The target is a DRBM domain-containing protein from the fungus Sistotremastrum, possibly just one domain of it. The site is a surface of strands and loops, and the binder is a 117-residue nanobody. All structures and binding effects here come from computation rather than experiment.

Target sequence: MDRLKTAIKEYTFSTSRNYLDQVNELAQQKQIDLTWGESRNGPNHDVVWQAWPIVAGKAYPDYNRAGKNIQEAKRNSAQEMISIQGTETK

Starting binder: EVQLVESGGGLVQPGGSLRLSCAASGGLYKYFILGWFRQAPGKEREFVAAIIMNSDSTAYADSVKGRFTISADNSKNTAYLQMNSLKPEDTAVYYCAKDWVPYAADWGQGTLVTVSS

Here is the predicted structure of the unmutated complex.
């Protein structure tokens, strides 16, 4: 995680592109093993998702975020990873 | 840091209603998830319902769908579980949870609901 945090902090993200894709690309560029944990709750037609980053085989639940589908959950998780490293006020 | 304040519960007759509340503080952000699980004696904890705060997204276990309704007061960071048409098999300790995966979640202390004559 520390290498990924440093890479995020130093990287200029585009607001016109999907942040999930940019984080995945950055991890690949830096040769950091980044995958995503996924959890669903409810039956197939009535479900909410949660997603979190897995870096070098270790899960980071502080970035767990929910969504109405798995892509939304992953995007929200990736956005949190970027927001923590940014200069935004709490 | 995360605190969940649970309320509601109690003893009701079959066919009765109860409303559970769960107010979250700490670790707040726009689209966090609150939900309920329940555990009856001798059984594993099971999912009941969830809501993504500041969203219309909800989910229900099949065993409660149509009888239970989860809702939110987003300004109070509070979720509500309206339980109608209660049955003896709904008897359990109900636990509120926030962002409960992949590890042990922030859980409430649990609220006993007993459905009995």

Numbering is sequential along each chain, not by an antibody scheme. At the start, the binder's CDR1 lies by target R65 and A66, and CDR2 covers target V47, V48, A66 and G67. CDR3 reaches target S39, N41, Q50, W52, A59, P61 and N64, while the framework meets the loop around target G42 and D46.

Mutations are always in the binder. Each mutant is made from, and compared with, the template: the best design so far.

## Mutant 1

Problem: If you try Y29R+S57N, what predicted outcome for binding do you anticipate?

Solution: A large decline, and the binder no longer docks convincingly. In the template, Y29 of CDR1 rests on target R65, so an arginine here may be repelled. S57 of CDR2 only grazes target V48 and K68. Neither mutation is tested alone, and the template stays.

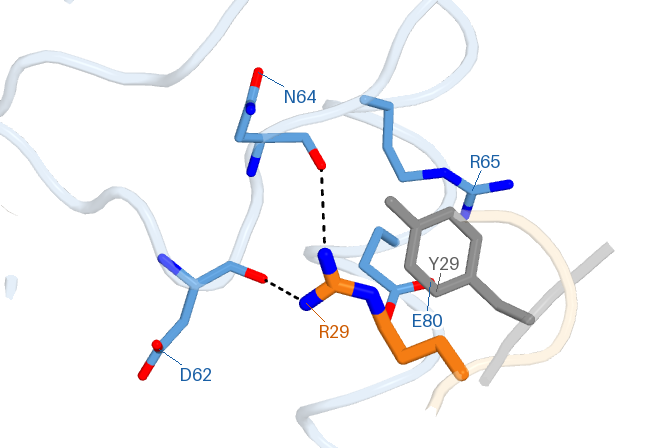
Y29R near target N64, R65 and E80, with the old side chain gray, the new one orange and target residues blue. Throughout, dashed lines are the polar contacts of just the one model drawn; the text goes by what most predictions agree on, which may be fewer bonds.

## Mutant 2

Problem: What do you expect Y29G+I52F+Y103R to do to binding strength, if anything?

Solution: Probably weaken it greatly, with no reliable complex predicted. Glycine removes the ring that lay on target R65. Phenylalanine may crowd the spot where I52 of CDR2 fits against target V48, A66 and G67, and arginine brings charge to Y103's nonpolar contact with target A59 and P61.

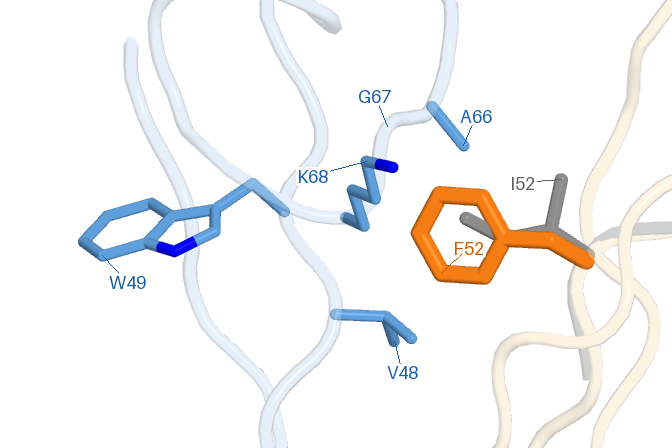
I52F by target V48, A66 and G67, with the mutant laid onto the earlier design's pose.

## Mutant 3

Problem: Assume Y31T+A50W+I52R is introduced. Is binding predicted to drop?

Solution: Yes, sharply, and the binder's placement becomes uncertain. Y31 of CDR1 only brushes target A66, as A50 of CDR2 does target V48. Tryptophan may need more room than there is, while arginine puts a charge on the nonpolar patch that I52 covered.

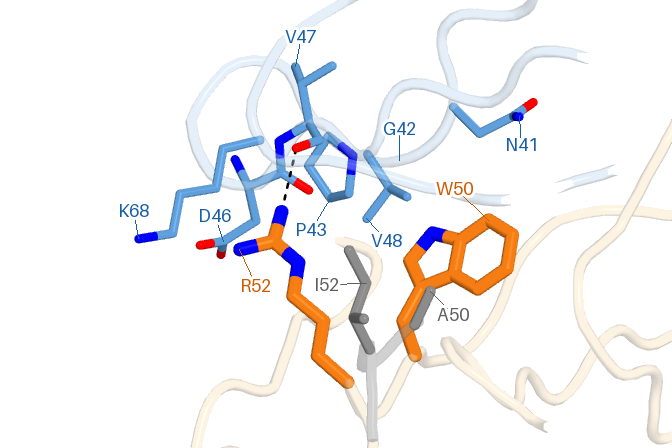
I52R and A50W near target D46, V47, V48 and K68.

## Mutant 4

Problem: Is V101T+Y103N likely to make the binder stickier?

Solution: No, likely far less sticky, and no trustworthy arrangement emerges. In CDR3, V101 sits against target S39, Q50 and W52, and Y103 against target A59 and P61. Threonine keeps roughly valine's shape, but both replacements are polar and may pay a price for shedding water here.

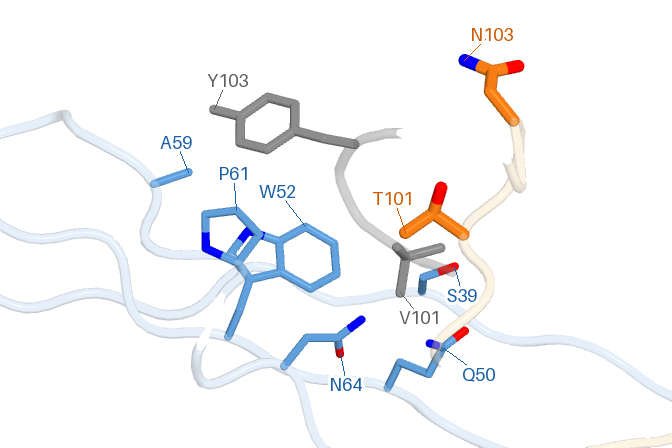
V101T and Y103N with target Q50, W52, A59 and P61.

## Mutant 5

Problem: Weaker or stronger in the prediction: the binder with T58H+V101A?

Solution: Stronger. A101 gives up valine's contact with target S39 but still lies against target Q50 and W52 and keeps the backbone hydrogen bond to target N64. The backbones of A101 and W100 now also bond to target Q50, suggesting that a smaller side chain lets CDR3 settle closer. H58 in CDR2, like the threonine, hardly meets the target, though its contribution cannot be separated. This mutant becomes the template.

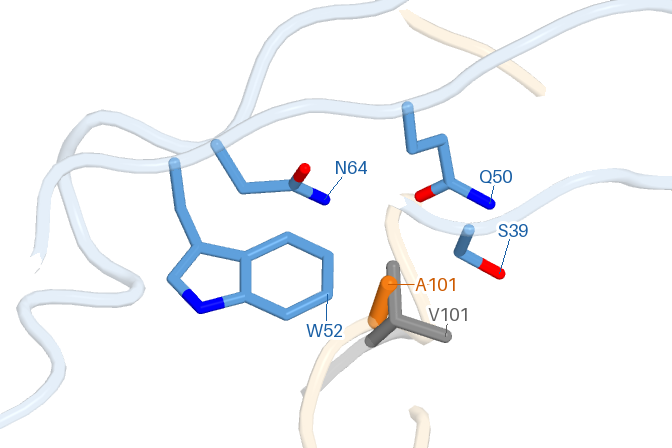
V101A among target S39, Q50, W52 and N64.

## Mutant 6

Problem: Before Y29D+A101S goes on the order sheet, is it expected to hurt binding?

Solution: Yes, predicted binding suffers badly. D29 trades ring packing for a salt bridge with target R65, but lands near the like charge of target E80. S101 retains only the contact with target W52, losing the backbone bonds to Q50 and N64, and binder P102 leaves target P61. Y103 picks up target W52, yet the added hydroxyl at 101 may unsettle the loop.

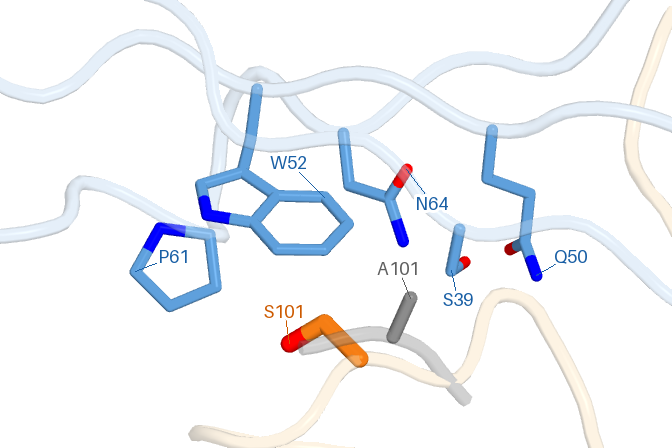
A101S beside target Q50, W52 and N64.

## Mutant 7

Problem: What change in computed binding do you anticipate from A50Y+I52W+S57E?

Solution: A steep decline, without a credible docking position. Glutamate might have paired with target K68, which S57 now touches. However, two large rings enter CDR2 beside target V48, where alanine and isoleucine sufficed, and crowding is a plausible cause.

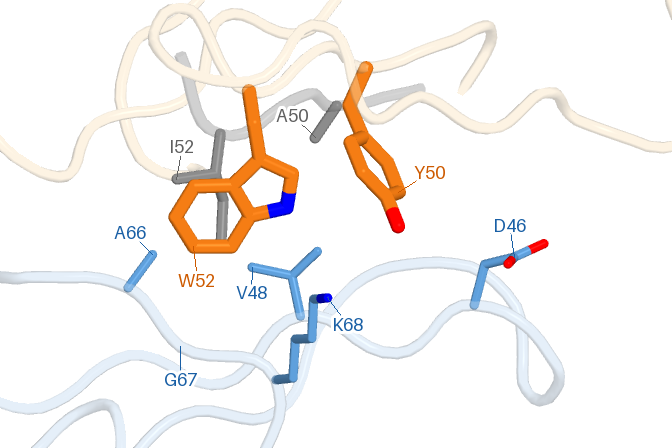
I52W and A50Y near target V48, A66, G67 and K68.

## Mutant 8

Problem: What, if anything, should Y29R+P102D do to predicted binding strength?

Solution: Probably weaken it a great deal. R29 forms a salt bridge with target E80 but sits close to the positive R65, mirroring aspartate's dilemma. D102 keeps proline's contact with target P61 and loses W52, perhaps because a carboxylate suits that ring poorly. Binder F47 and W100 also stop packing on target G42 and N41 respectively, and A101 loses its bond to target N64.

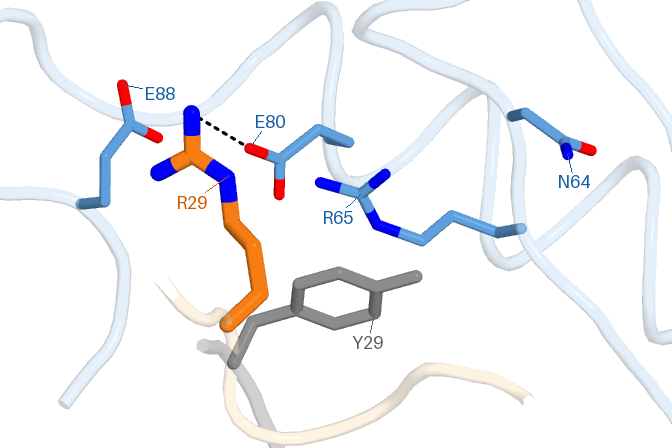
Y29R with target R65 and E80.

## Mutant 9

Problem: Suppose S57A+D99N is introduced. Is binding predicted to fall?

Solution: No, it is predicted to rise. D99 in CDR3 only skims target Q50 and N64, whereas N99 lies against N64 and hydrogen bonds to its backbone. An amide can donate a hydrogen bond, which a carboxylate cannot. A57 keeps the contact with target K68. Binder Y31 gains a backbone-to-backbone bond with target A66 and packs against N76, while Y29 leaves target R65. Both mutations join the template.

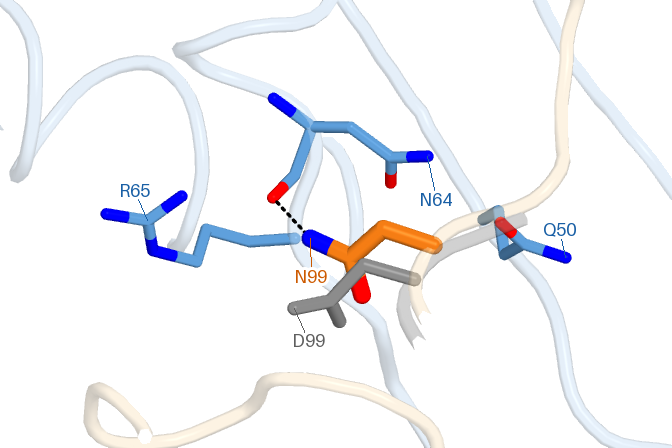
D99N next to target Q50, N64 and R65.

## Mutant 10

Problem: Is N99G+A101S likely to make the binder hold the target more tightly?

Solution: No, likely much more loosely. Glycine removes the amide that bonded to target N64, and S101 again loses the backbone bonds to target Q50 and N64. Y31 also lets go of target A66 and N76. Added packing by Y29 on target R65 and by Y103 on target W52 and A59 apparently cannot compensate.

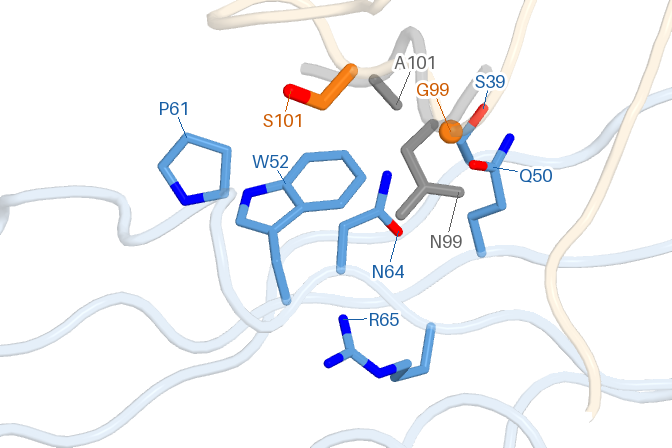
A101S and N99G with target Q50, W52 and N64.

## Mutant 11

Problem: Is the binder with Y31F+H58K+A104S predicted to bind more weakly or more strongly?

Solution: More strongly, though the contacts do not explain why. Like the tyrosine, F31 lies against target R65 and N76 and bonds to A66 through its backbone, so the hydroxyl seems dispensable. K58 remains only marginally in touch with target D46 and V48, and position 104 in CDR3 has no lasting contact before or after. All three mutations are carried forward.

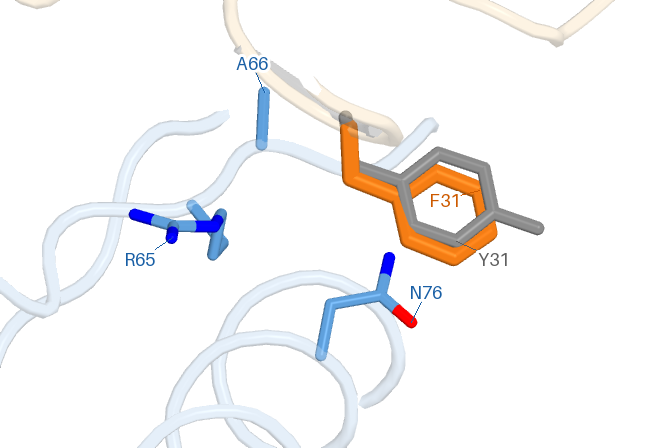
Y31F beside target R65, A66 and N76.

## Mutant 12

Problem: Before you order K30R+A101M, do you expect it to hurt binding?

Solution: Yes, predicted binding suffers heavily. In CDR1, R30 gains a backbone bond to target R65, which lysine scarcely reached, and I33 gains target V48. M101 reaches target S39, as valine did, and likewise lacks the backbone bond to Q50. W100 stops packing on target Q50 and Y103 on target P61, suggesting that the longer side chain props CDR3 away.

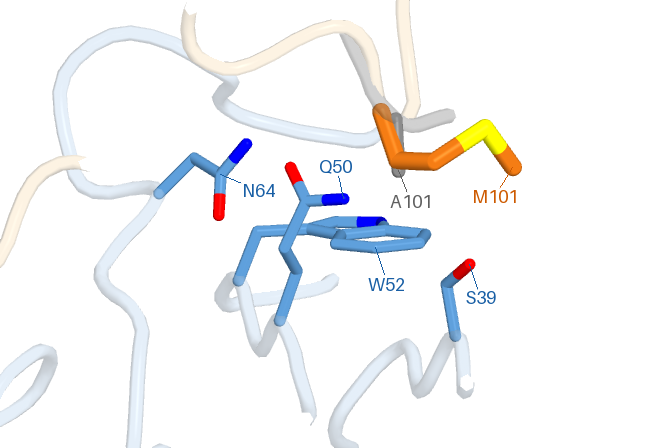
A101M among target S39, Q50, W52 and N64.

## Mutant 13

Problem: If you try I52T+A57P, what outcome do you anticipate from the prediction?

Solution: A large decline, leaving the binding mode unresolved. Threonine offers less nonpolar surface than isoleucine to target V48, A66 and G67. Proline, replacing the alanine against target K68, restricts the backbone and could distort CDR2.

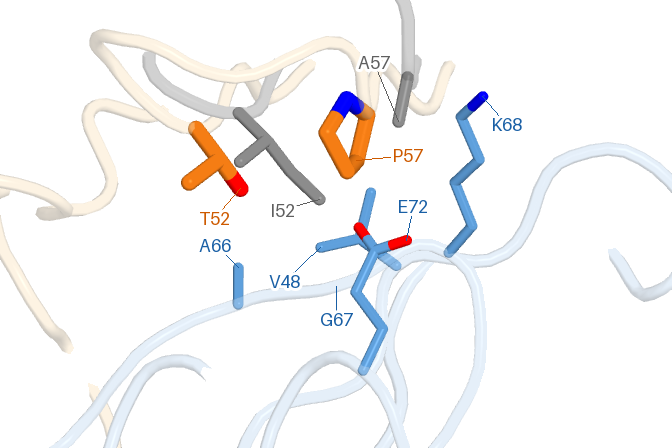
I52T and A57P near target V48, A66, G67 and K68.

## Mutant 14

Problem: What do you expect I52P+P102V+Y103F to do to the strength of binding?

Solution: Probably weaken it considerably. P52 retains only target A66 from isoleucine's patch. V102 keeps target W52 and P61 and adds N64, and F103 still touches P61. CDR1 rearranges: F32 meets target Q50, N64 and A66, while F31 loses target R65, N76 and its bond to A66. The damage appears to lie in CDR1 and CDR2, although freeing CDR3 of its proline may contribute.

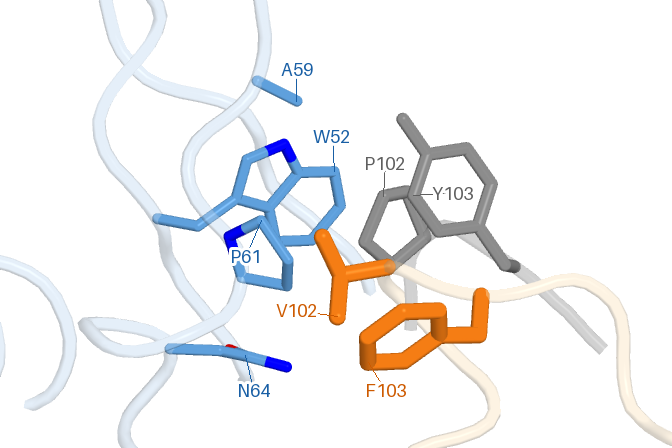
P102V and Y103F with target W52, P61 and N64.

## Mutant 15

Problem: Assume F32V+A101G+P102K is introduced. Is binding predicted to drop?

Solution: Yes, by a wide margin. V32 in CDR1 preserves the contact with target R65. G101 keeps the backbone bond to target Q50, but loses the one to N64 and the packing supplied by alanine's methyl. K102 leaves target P61 and barely reaches W52, and W100 no longer packs on target Q50. Y103 and S104 pick up target A59 and P61 respectively, but the loop is plausibly too flexible now.

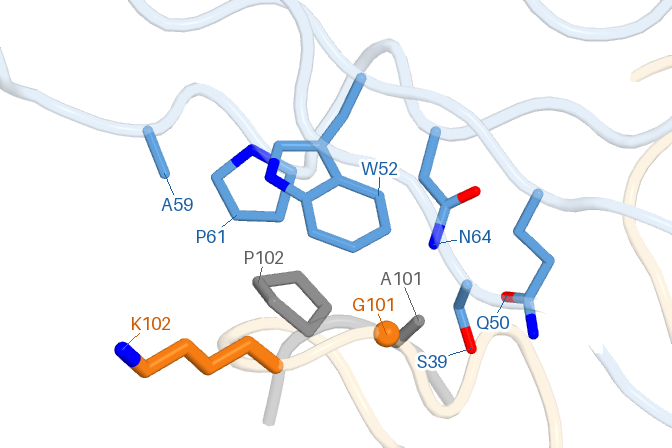
A101G and P102K near target Q50, W52, P61 and N64.

## Mutant 16

Problem: Is F31Y+I52L likely to make the binder stickier?

Solution: No, likely far less sticky. Y31 keeps target A66 and N76 but loses R65. L52 covers target V48, A66 and G67, as isoleucine did, and adds K68, while Y29 reaches target K90. These modest shifts do not account for so large a fall. Tyrosine at 31 served in earlier templates, which casts suspicion on leucine's different branching without proving it responsible.

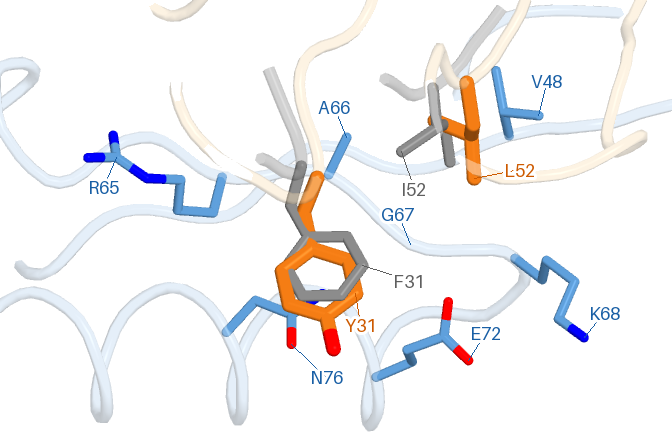
I52L and F31Y with target V48, R65, A66, G67 and N76.

## The overall best

Mutant 11 is the best design, carrying Y31F+S57A+T58K+D99N+V101A+A104S relative to the start. It is predicted to bind far better than the starting binder, and its interface is modelled with confidence.

Final binder: EVQLVESGGGLVQPGGSLRLSCAASGGLYKFFILGWFRQAPGKEREFVAAIIMNSDAKAYADSVKGRFTISADNSKNTAYLQMNSLKPEDTAVYYCAKNWAPYSADWGQGTLVTVSS

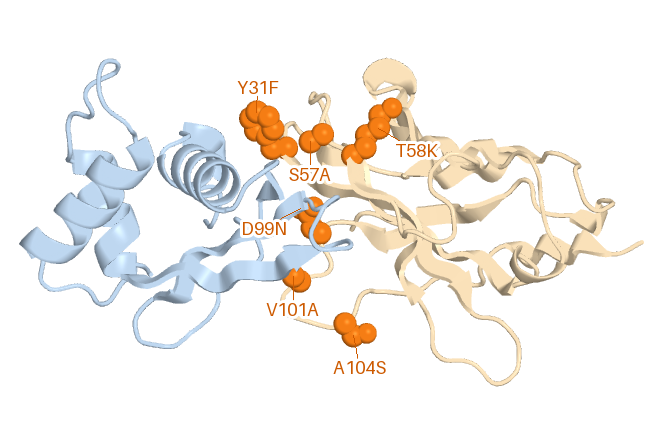
The final complex, with the target pale blue, the binder pale orange and side chains that differ from the start as orange spheres.

## What this target wants

The predictions favor a CDR3 that lies close against target Q50, W52, P61 and N64. Binder position 99 suits a neutral amide that bonds to the backbone of target N64. Position 101 suits alanine, which seems small enough to allow backbone bonds to both Q50 and N64 while still packing on W52. Keep W100 against target N41 and Q50, P102 against target W52 and P61, and the ring of Y103 against P61.

In CDR2, they favor isoleucine at 52 over target V48, A66 and G67, with small residues at 50 and 57. In CDR1, they favor an aromatic ring at 31 against target R65 and N76, with F32 and I33 in support. The unchanged framework contributes too: F47 lies on target N41 and G42, D62 meets target P43 and H45, and Y60 and K65 bond to target D46.

Because mutations always come in groups, the cautions are inferences. Every mutant that replaces I52 or P102 fares far worse in the predictions, as do those with large rings at 50 or with glycine, serine, threonine or methionine at 101. Be wary also of charge at binder position 29, where target R65 and E80 offer either sign both a partner and a repelling neighbor.